Redesigning an antibody against a DUF433 protein

The target is a DUF433 domain-containing protein from Bacteroidota: MQTLASYITVNPNIQFGKPVFKGTRVPVESLFWHLEKGISLNSFLEDFPSVAKNQAEAVIEWSAKHFAIPAIIEDETTIG

The starting antibody Fv, with heavy (HC) and light (LC) chains each numbered sequentially: VH: EVQLVESGGGLVQPGGSLRLSCAASGFDIGFRDIHWVRQAPGKGLEWVAYIRVFGSLTDYADSVKGRFTISADTSKNTAYLQMNSLRAEDTAVYYCSREDWEVESGVTFAYWGQGTLVTVSS VL: DIQMTQSPSSLSASVGDRVTITCRASQAIDDELAWYQQKPGKAPKLLIYAASTLQSGVPSRFSGSGSGTDFTLTISSLQPEDFATYYCQSGYYPATFGQGTKVEIK

Backbone model:
Amino acid sequence: MQTLASYITVNPNIQFGKPVFKGTRVPVESLFWHLEKGISLNSFLEDFPSVAKNQAEAVIEWSAKHFAIPAIIEDETTIG
Amino acid sequence: EVQLVESGGGLVQPGGSLRLSCAASGFDIGFRDIHWVRQAPGKGLEWVAYIRVFGSLTDYADSVKGRFTISADTSKNTAYLQMNSLRAEDTAVYYCSREDWEVESGVTFAYWGQGTLVTVSS
Amino acid sequence: DIQMTQSPSSLSASVGDRVTITCRASQAIDDELAWYQQKPGKAPKLLIYAASTLQSGVPSRFSGSGSGTDFTLTISSLQPEDFATYYCQSGYYPATFGQGTKVEIK
Repeated sequence: MQTLASYITVNPNIQFGKPVFKGTRVPVESLFWHLEKGISLNSFLEDFPSVAKNQAEAVIEWSAKHFAIPAIIEDETTIG
Repeated sequence: EVQLVESGGGLVQPGGSLRLSCAASGFDIGFRDIHWVRQAPGKGLEWVAYIRVFGSLTDYADSVKGRFTISADTSKNTAYLQMNSLRAEDTAVYYCSREDWEVESGVTFAYWGQGTLVTVSS
Repeated sequence: DIQMTQSPSSLSASVGDRVTITCRASQAIDDELAWYQQKPGKAPKLLIYAASTLQSGVPSRFSGSGSGTDFTLTISSLQPEDFATYYCQSGYYPATFGQGTKVEIK
């Protein structure tokens, strides 16, 4: 069984407790900032060679699966 | 090649202001943590401030909080340290540094500029 | 904040000597410890990170050891270019530095 913990680490002493790619100090959010600015996944991996392609792809896939759940939209509207 | 070049140092009187620049090349400062570290003459190293542009994070050492402001302009690939209400104890060489994220380690300063001298004196 | 205490504050040595510098953290920092070399008028240069891992391009005569609170930098055979000031640094946020150890020619 593959879990997100296979690809990322959360440690309060690393990056203020923000998720990083396992084995690095590269914040997971940096991948999404690169993508938001129109920078390709391959260019991100060249920027951060310590991050494996499968780690980045796993995070993207996990995120996509979580946006496929209707409850995420309902949670946003009910909690306010 | 990663390079950092500081500028803007000089002589200033107590209570005065000065703005330091850290021009970066070889990487986009928007995607890294840029730090300022200073060294008073004949003394050790003291962390001053950092910025993460994409993430909107800044923090400061207690000794400068409220007086110094770190900022960046990604279109110029340059970070800035605005220093106000300067005191004699702010006299130092100011280095900018990029934190290394490629190692499985704590905060590590692998890239440094040459430094710029700030002298606060009457 | 974590206080880093280096020992000694200075030392005199000859080329070829084995030099040992120690660093103590005020609380445990696992292996999150870096060592820097600084020559007069120059920026610090990273030598060792994660307590014992040599930065690329650093000669193998430099080594680091320790974990927790007690750390050691060793220069196995001192060379003329090694006369400098050495700093340890805690990698826990916020980063804090030892006061430095000046290694001088005897």

All structures and binding effects described here are predicted by computer, not measured in a lab.

The first design, HC V107L in CDR-H3, leaves predicted binding essentially unchanged. Valine only grazes the target's R25, and the slightly longer leucine does the same. The starting antibody remains the parent sequence, against which the next design is compared.

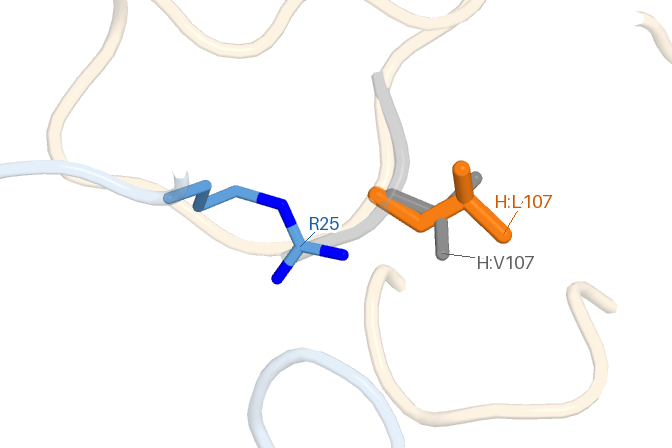
HC V107L beside target R25, with the old side chain in gray, the new one in orange and the target in blue. Dashes in these pictures mark polar contacts in a single prediction; the text counts only contacts that most of the models share.

HC F54Y + HC V107L + LC T53S + LC Y93F ranks better. In CDR-H2, tyrosine 54 rests against target W33 and K37 as phenylalanine did, and in CDR-L3, phenylalanine 93 keeps the packing on target F16. Both swaps preserve an aromatic ring while adding or removing a hydroxyl. HC L107 still grazes the target, and LC 53 has no lasting contact. The contacts don't reveal which swap helps, and all four enter the parent sequence.

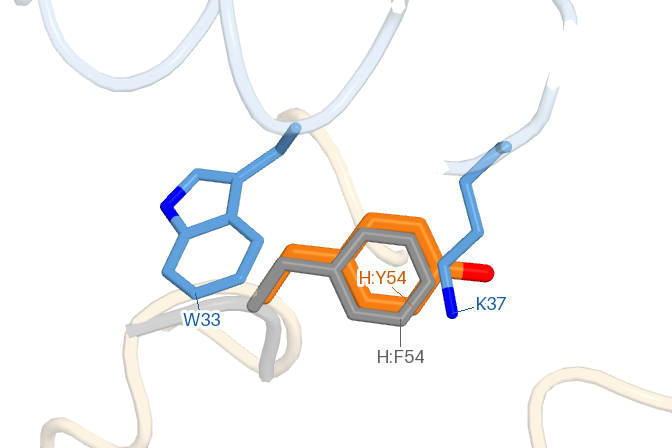
HC F54Y with target W33 and K37.

The calculation disfavors HC R52F. This CDR-H2 arginine hydrogen bonds to target Q15 and forms a salt bridge with E29, though it also sits near the like-charged K18. With phenylalanine, the complex cannot be modelled reliably. A rigid, nonpolar ring is probably a poor match for these polar neighbors, and the arginine stays.

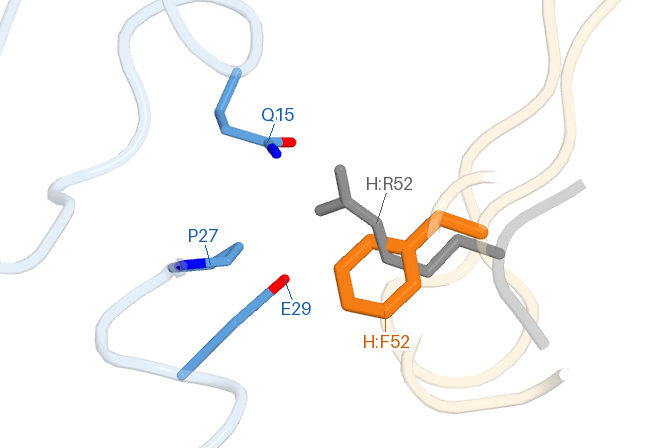
HC R52F with target Q15, P27 and E29.

LC D30G ranks about level with the parent sequence. The CDR-L1 aspartate just brushes target N13, and glycine gives up even that. So faint a contact seems to matter little, and the swap is not kept.

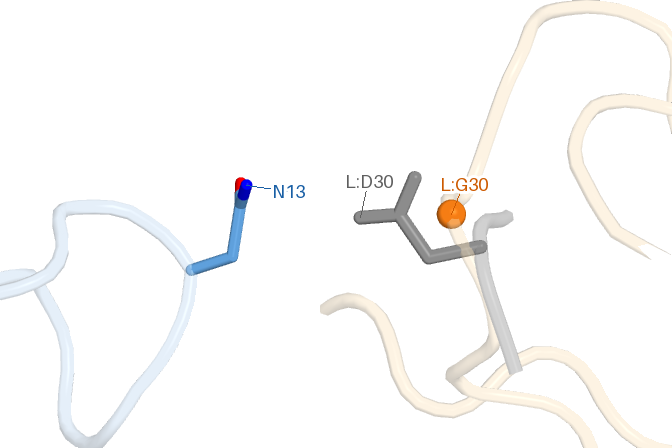
LC D30G near target N13.

With HC S56G + LC D31S + LC E32D, predicted binding is improved. HC 56 in CDR-H2 and LC 31 in CDR-L1 make no stable contact before or after, and LC 32 stays at the fringe of target N13. The differences appear elsewhere: HC Y54 gains a hydrogen bond to target E36 and leaves K37, while HC R52 loses its salt bridge to E29. CDR-H2 may be settling differently, though no one swap can be credited. All three are carried forward.

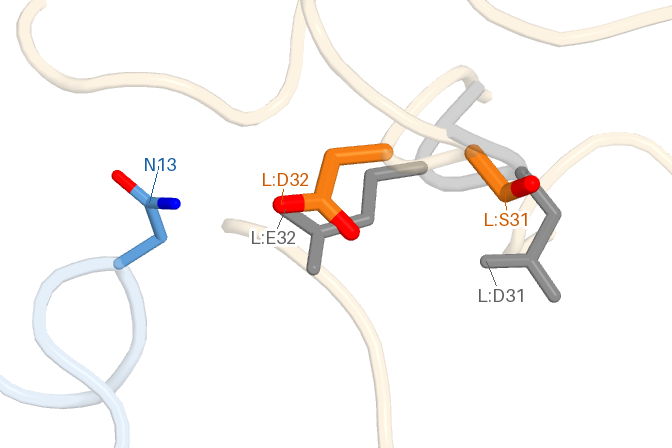
LC E32D and LC D31S near target N13.

HC L57V also ranks higher and joins the parent sequence. Neither leucine nor valine holds a contact with the target, so the interface offers no explanation. The shorter, beta-branched side chain might influence the shape of CDR-H2.

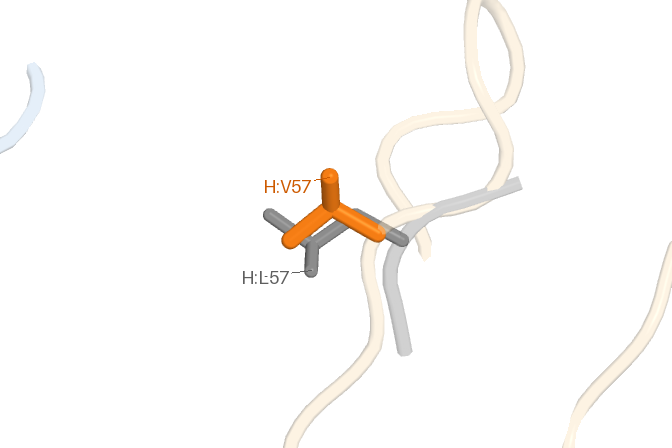
HC L57V, with no target residue close enough to draw.

HC F31L ranks far lower. In CDR-H1, the phenylalanine lies against target W33, H34, K37 and I39, and leucine keeps all of these but I39. HC R32 also loses its hydrogen bond to the backbone of target D47, and the CDR-H3 contacts shift. New salt bridges, from HC D28 to target K37 and HC R52 to target E29, fail to compensate. Being hydrophobic is apparently not enough here, and the patch seems to need the breadth of a ring.

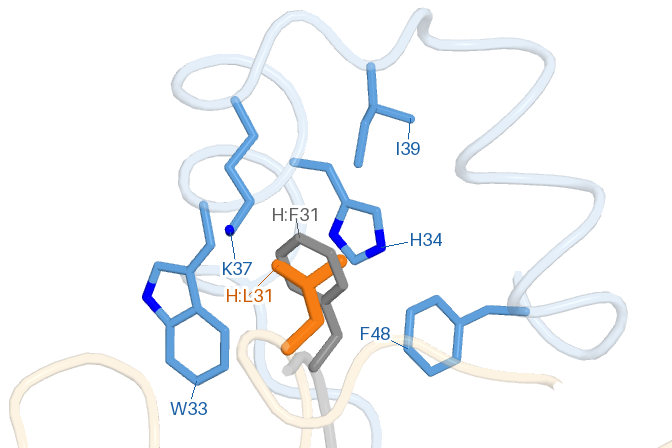
HC F31L among target W33, H34, K37, I39 and F48.

HC F31R + HC Y54E + HC D100N + HC G106A is strongly disfavored, and no trustworthy binding arrangement emerges. The first two swaps put charges in place of the rings that cover target W33, and remove the tyrosine that bonds to E36. The other two alter CDR-H3 residues that only skim target R25. Losing the rings is the likeliest cause, but the effects can't be separated.

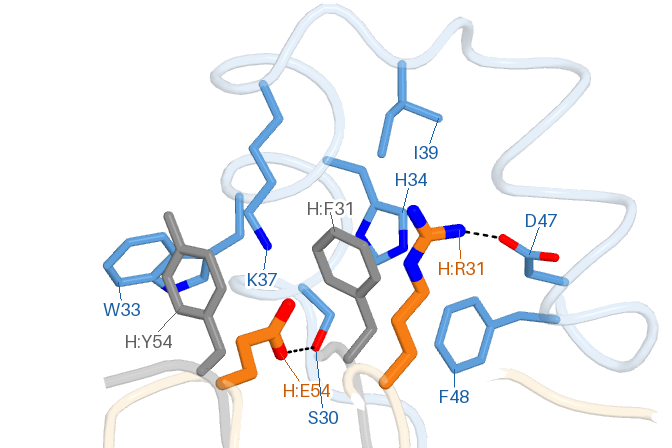
HC F31R and HC Y54E with target residues including W33, H34, K37 and I39.

Predicted binding is sharply reduced by HC E104L. This CDR-H3 glutamate sits against target G23, and their backbones share a hydrogen bond. Leucine keeps the packing but loses the bond. Since a side chain affects a backbone bond only indirectly, leucine may shift the loop, or simply be ill suited to a polar spot.

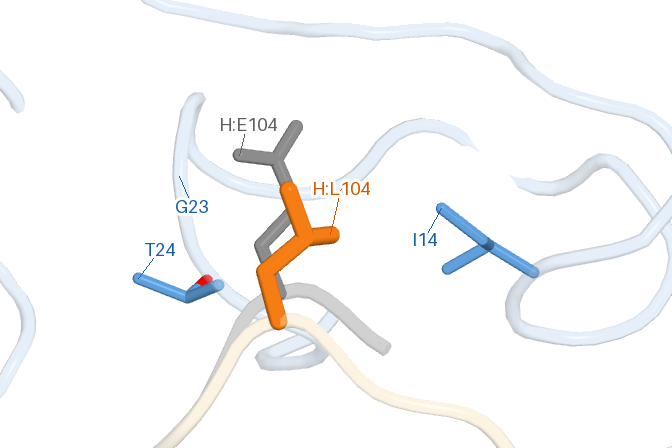
HC E104L with target I14, G23 and T24.

HC Y54T is inferior by the score. Threonine still touches target W33, but the hydrogen bond to E36 disappears, as does the packing of HC R52 on W33. Threonine has a hydroxyl too, but presumably holds it too close to the backbone to reach the glutamate. The parent sequence keeps its tyrosine.

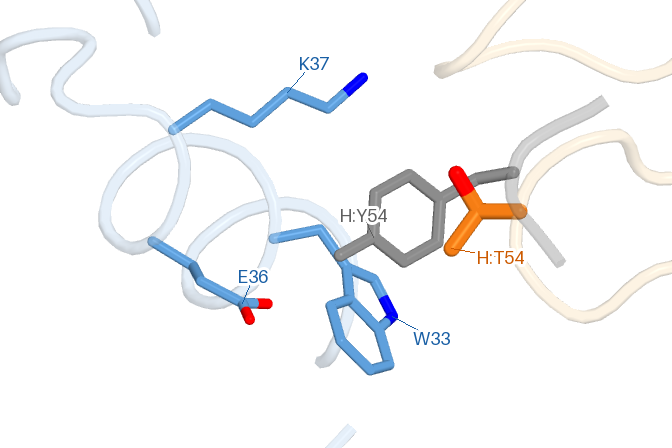
HC Y54T with target W33, E36 and K37.

HC D33N ranks worse. Aspartate and asparagine alike barely reach target Q15 from CDR-H1, yet HC R52 loses its hydrogen bond to that glutamine. Extra contacts from HC E104 to target G23 and T24 don't make up the difference. The aspartate's negative charge may help hold the arginine in position.

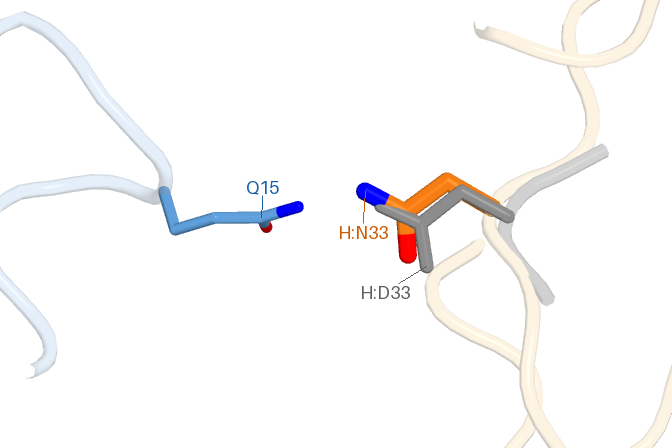
HC D33N near target Q15.

HC R32K + HC D100N + LC Y92K ranks lower as well. In CDR-H1, lysine 32 keeps the packing on target F48 but lacks arginine's hydrogen bond to the D47 backbone. In CDR-L3, lysine 92 trades tyrosine's packing on target N13 for a hydrogen bond, while HC N100 stays peripheral. HC Y50 also comes off target F16, and HC E104 gains a bond to the G23 backbone. Positive charge alone may not replace arginine's broad bonding group, though any of the swaps could contribute.

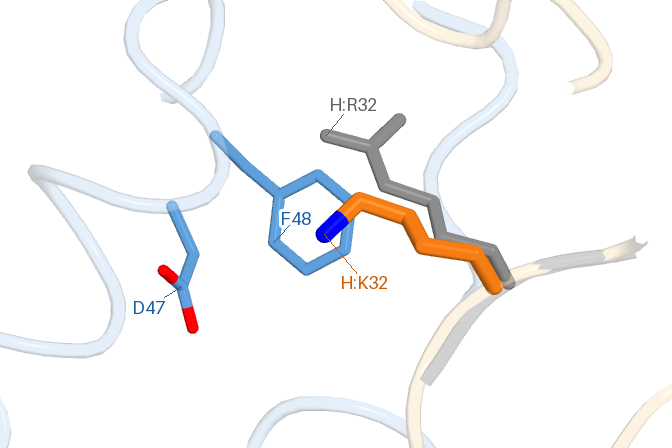
HC R32K with target D47 and F48.

The calculation heavily disfavors HC G106D + LC Y92S + LC F93Y. The new aspartate forms a salt bridge with target R25 and a hydrogen bond to the Q15 backbone. However, LC S92 no longer reaches target N13, while LC Y93 stays on F16. Farther off, HC R32 loses target D47, HC Y54 trades E36 for K37, and HC R52 trades W33 for E29. Attractive local bonds seem to come at the price of a disturbed fit overall.

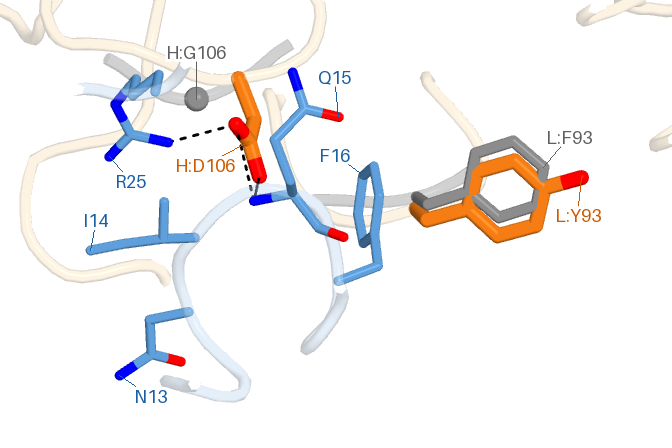
HC G106D and LC F93Y with target N13, Q15, F16 and R25, the old binder laid onto the new pose.

HC G55T is superior by the score and becomes part of the parent sequence. Glycine has no consistent contact, whereas threonine lightly touches target W33. Next door, HC Y54 regains its packing on target K37 while keeping E36, and HC R52 is no longer close to the positive K18. The benefit plausibly comes from a better seated CDR-H2 more than from threonine's own contact.

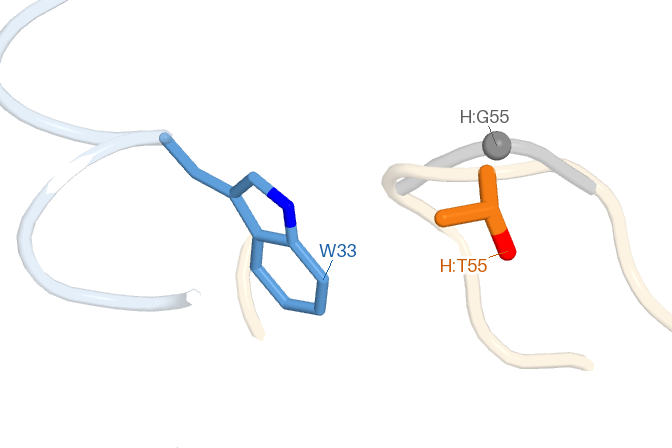
HC G55T beside target W33.

HC I29V + HC T55G + HC L107V + LC S31D ranks much worse. It undoes three earlier swaps and shortens a CDR-H1 residue, and none of these positions more than grazes the target. Even so, HC F31 loses target K37, HC Y54 loses E36, and HC R52 leaves W33 for E29 and K18. Giving up threonine 55 probably contributes, and the group suggests that supporting residues help position the ones that bind.

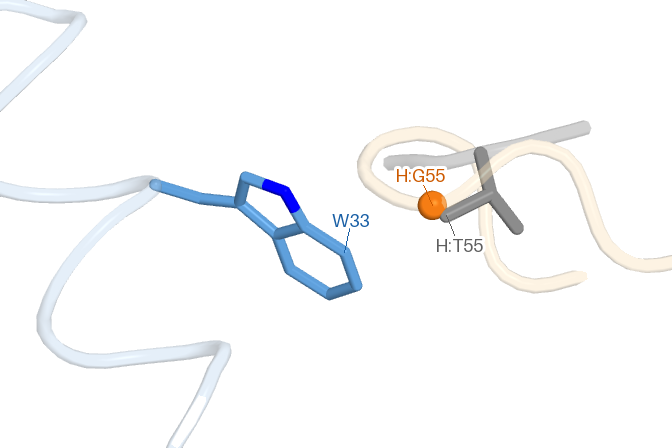
HC T55G beside target W33.

For HC F31T + HC R52L + HC E102H + LC Y92T, predicted binding is greatly reduced, and the model finds no dependable placement. The swaps remove the ring on the target's W33 patch, the arginine bonded to Q15 and the tyrosine on N13. They also replace the CDR-H3 glutamate that lies along target F48, P49 and S50 and hydrogen bonds to S50. With so much changed, the blame can't be assigned.

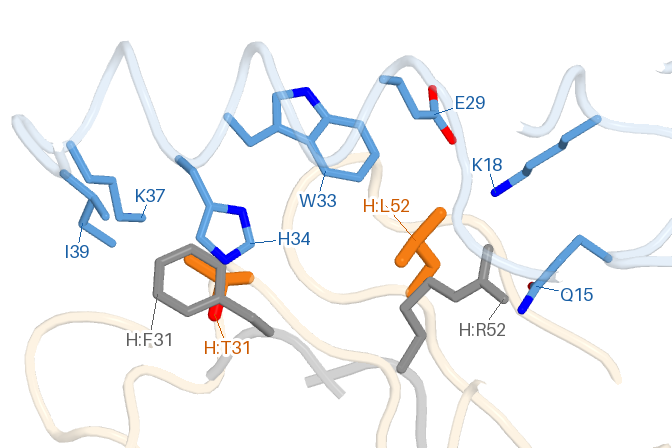
HC F31T and HC R52L with target residues including Q15, E29, W33 and H34.

On its own, HC F31T ranks far below the parent sequence. Threonine touches target H34 and F48 but gives up W33, K37 and I39. CDR-H2 rearranges too, with HC R52 and HC Y54 bonding to target E29 as the former loses W33 and the latter E36 and K37. As with leucine, a smaller side chain seems unable to fill this site.

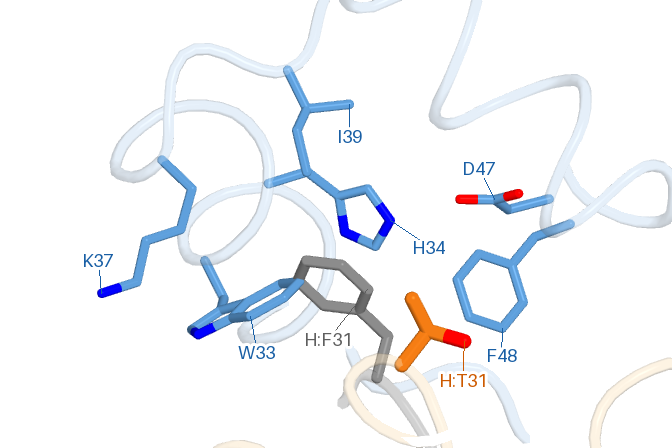
HC F31T among target W33, H34, K37, I39, D47 and F48.

The best design is the parent sequence as it stood after HC G55T, and it ranks far better than the start, with a confidently predicted interface. It carries HC F54Y + G55T + S56G + L57V + V107L and LC D31S + E32D + T53S + Y93F.

Its sequence is: VH: EVQLVESGGGLVQPGGSLRLSCAASGFDIGFRDIHWVRQAPGKGLEWVAYIRVYTGVTDYADSVKGRFTISADTSKNTAYLQMNSLRAEDTAVYYCSREDWEVESGLTFAYWGQGTLVTVSS VL: DIQMTQSPSSLSASVGDRVTITCRASQAIDSDLAWYQQKPGKAPKLLIYAASSLQSGVPSRFSGSGSGTDFTLTISSLQPEDFATYYCQSGYFPATFGQGTKVEIK

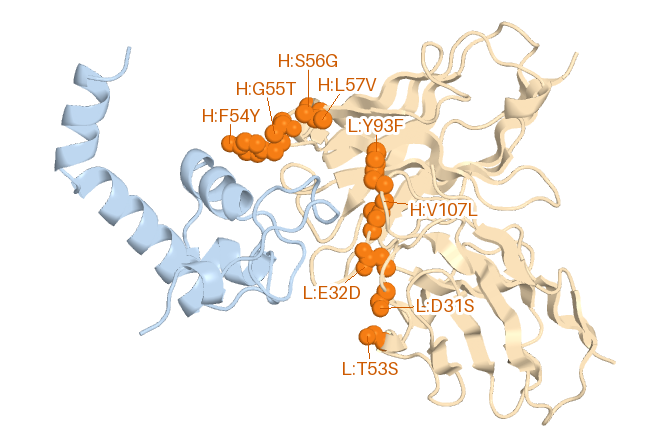
The final complex, with the target in pale blue, the binder in pale orange and the side chains that differ from the start as orange spheres.

The predictions favor aromatic cover for the target's helical patch: phenylalanine at HC 31 against W33, H34, K37 and I39, and tyrosine at HC 54 reaching E36. They favor arginine at HC 52 for target Q15, with aspartate kept at HC 33, and, less certainly, arginine at HC 32 for target D47 and F48. The gains come from modest swaps around these anchors, most clearly threonine at HC 55 and valine at HC 57.

In CDR-H3, glutamate is preferred over leucine at HC 104, beside target G23. HC E99, W101 and S105 hold target R25, with the tryptophan also covering V26, P27 and F48, and HC E102 bonds to target S50. HC Y50 and LC F93 flank target F16, and LC Y92 meets target N13. These contacts persist from the start, though none of these seven residues is swapped alone.

The calculation argues against shrinking the rings at HC 31 and 54, putting a nonpolar residue at HC 52 or 104, and chasing salt bridges for their own sake. The bridge from HC R52 to target E29 returns in several of the lowest-ranking designs, so a well seated aromatic core appears to count for more.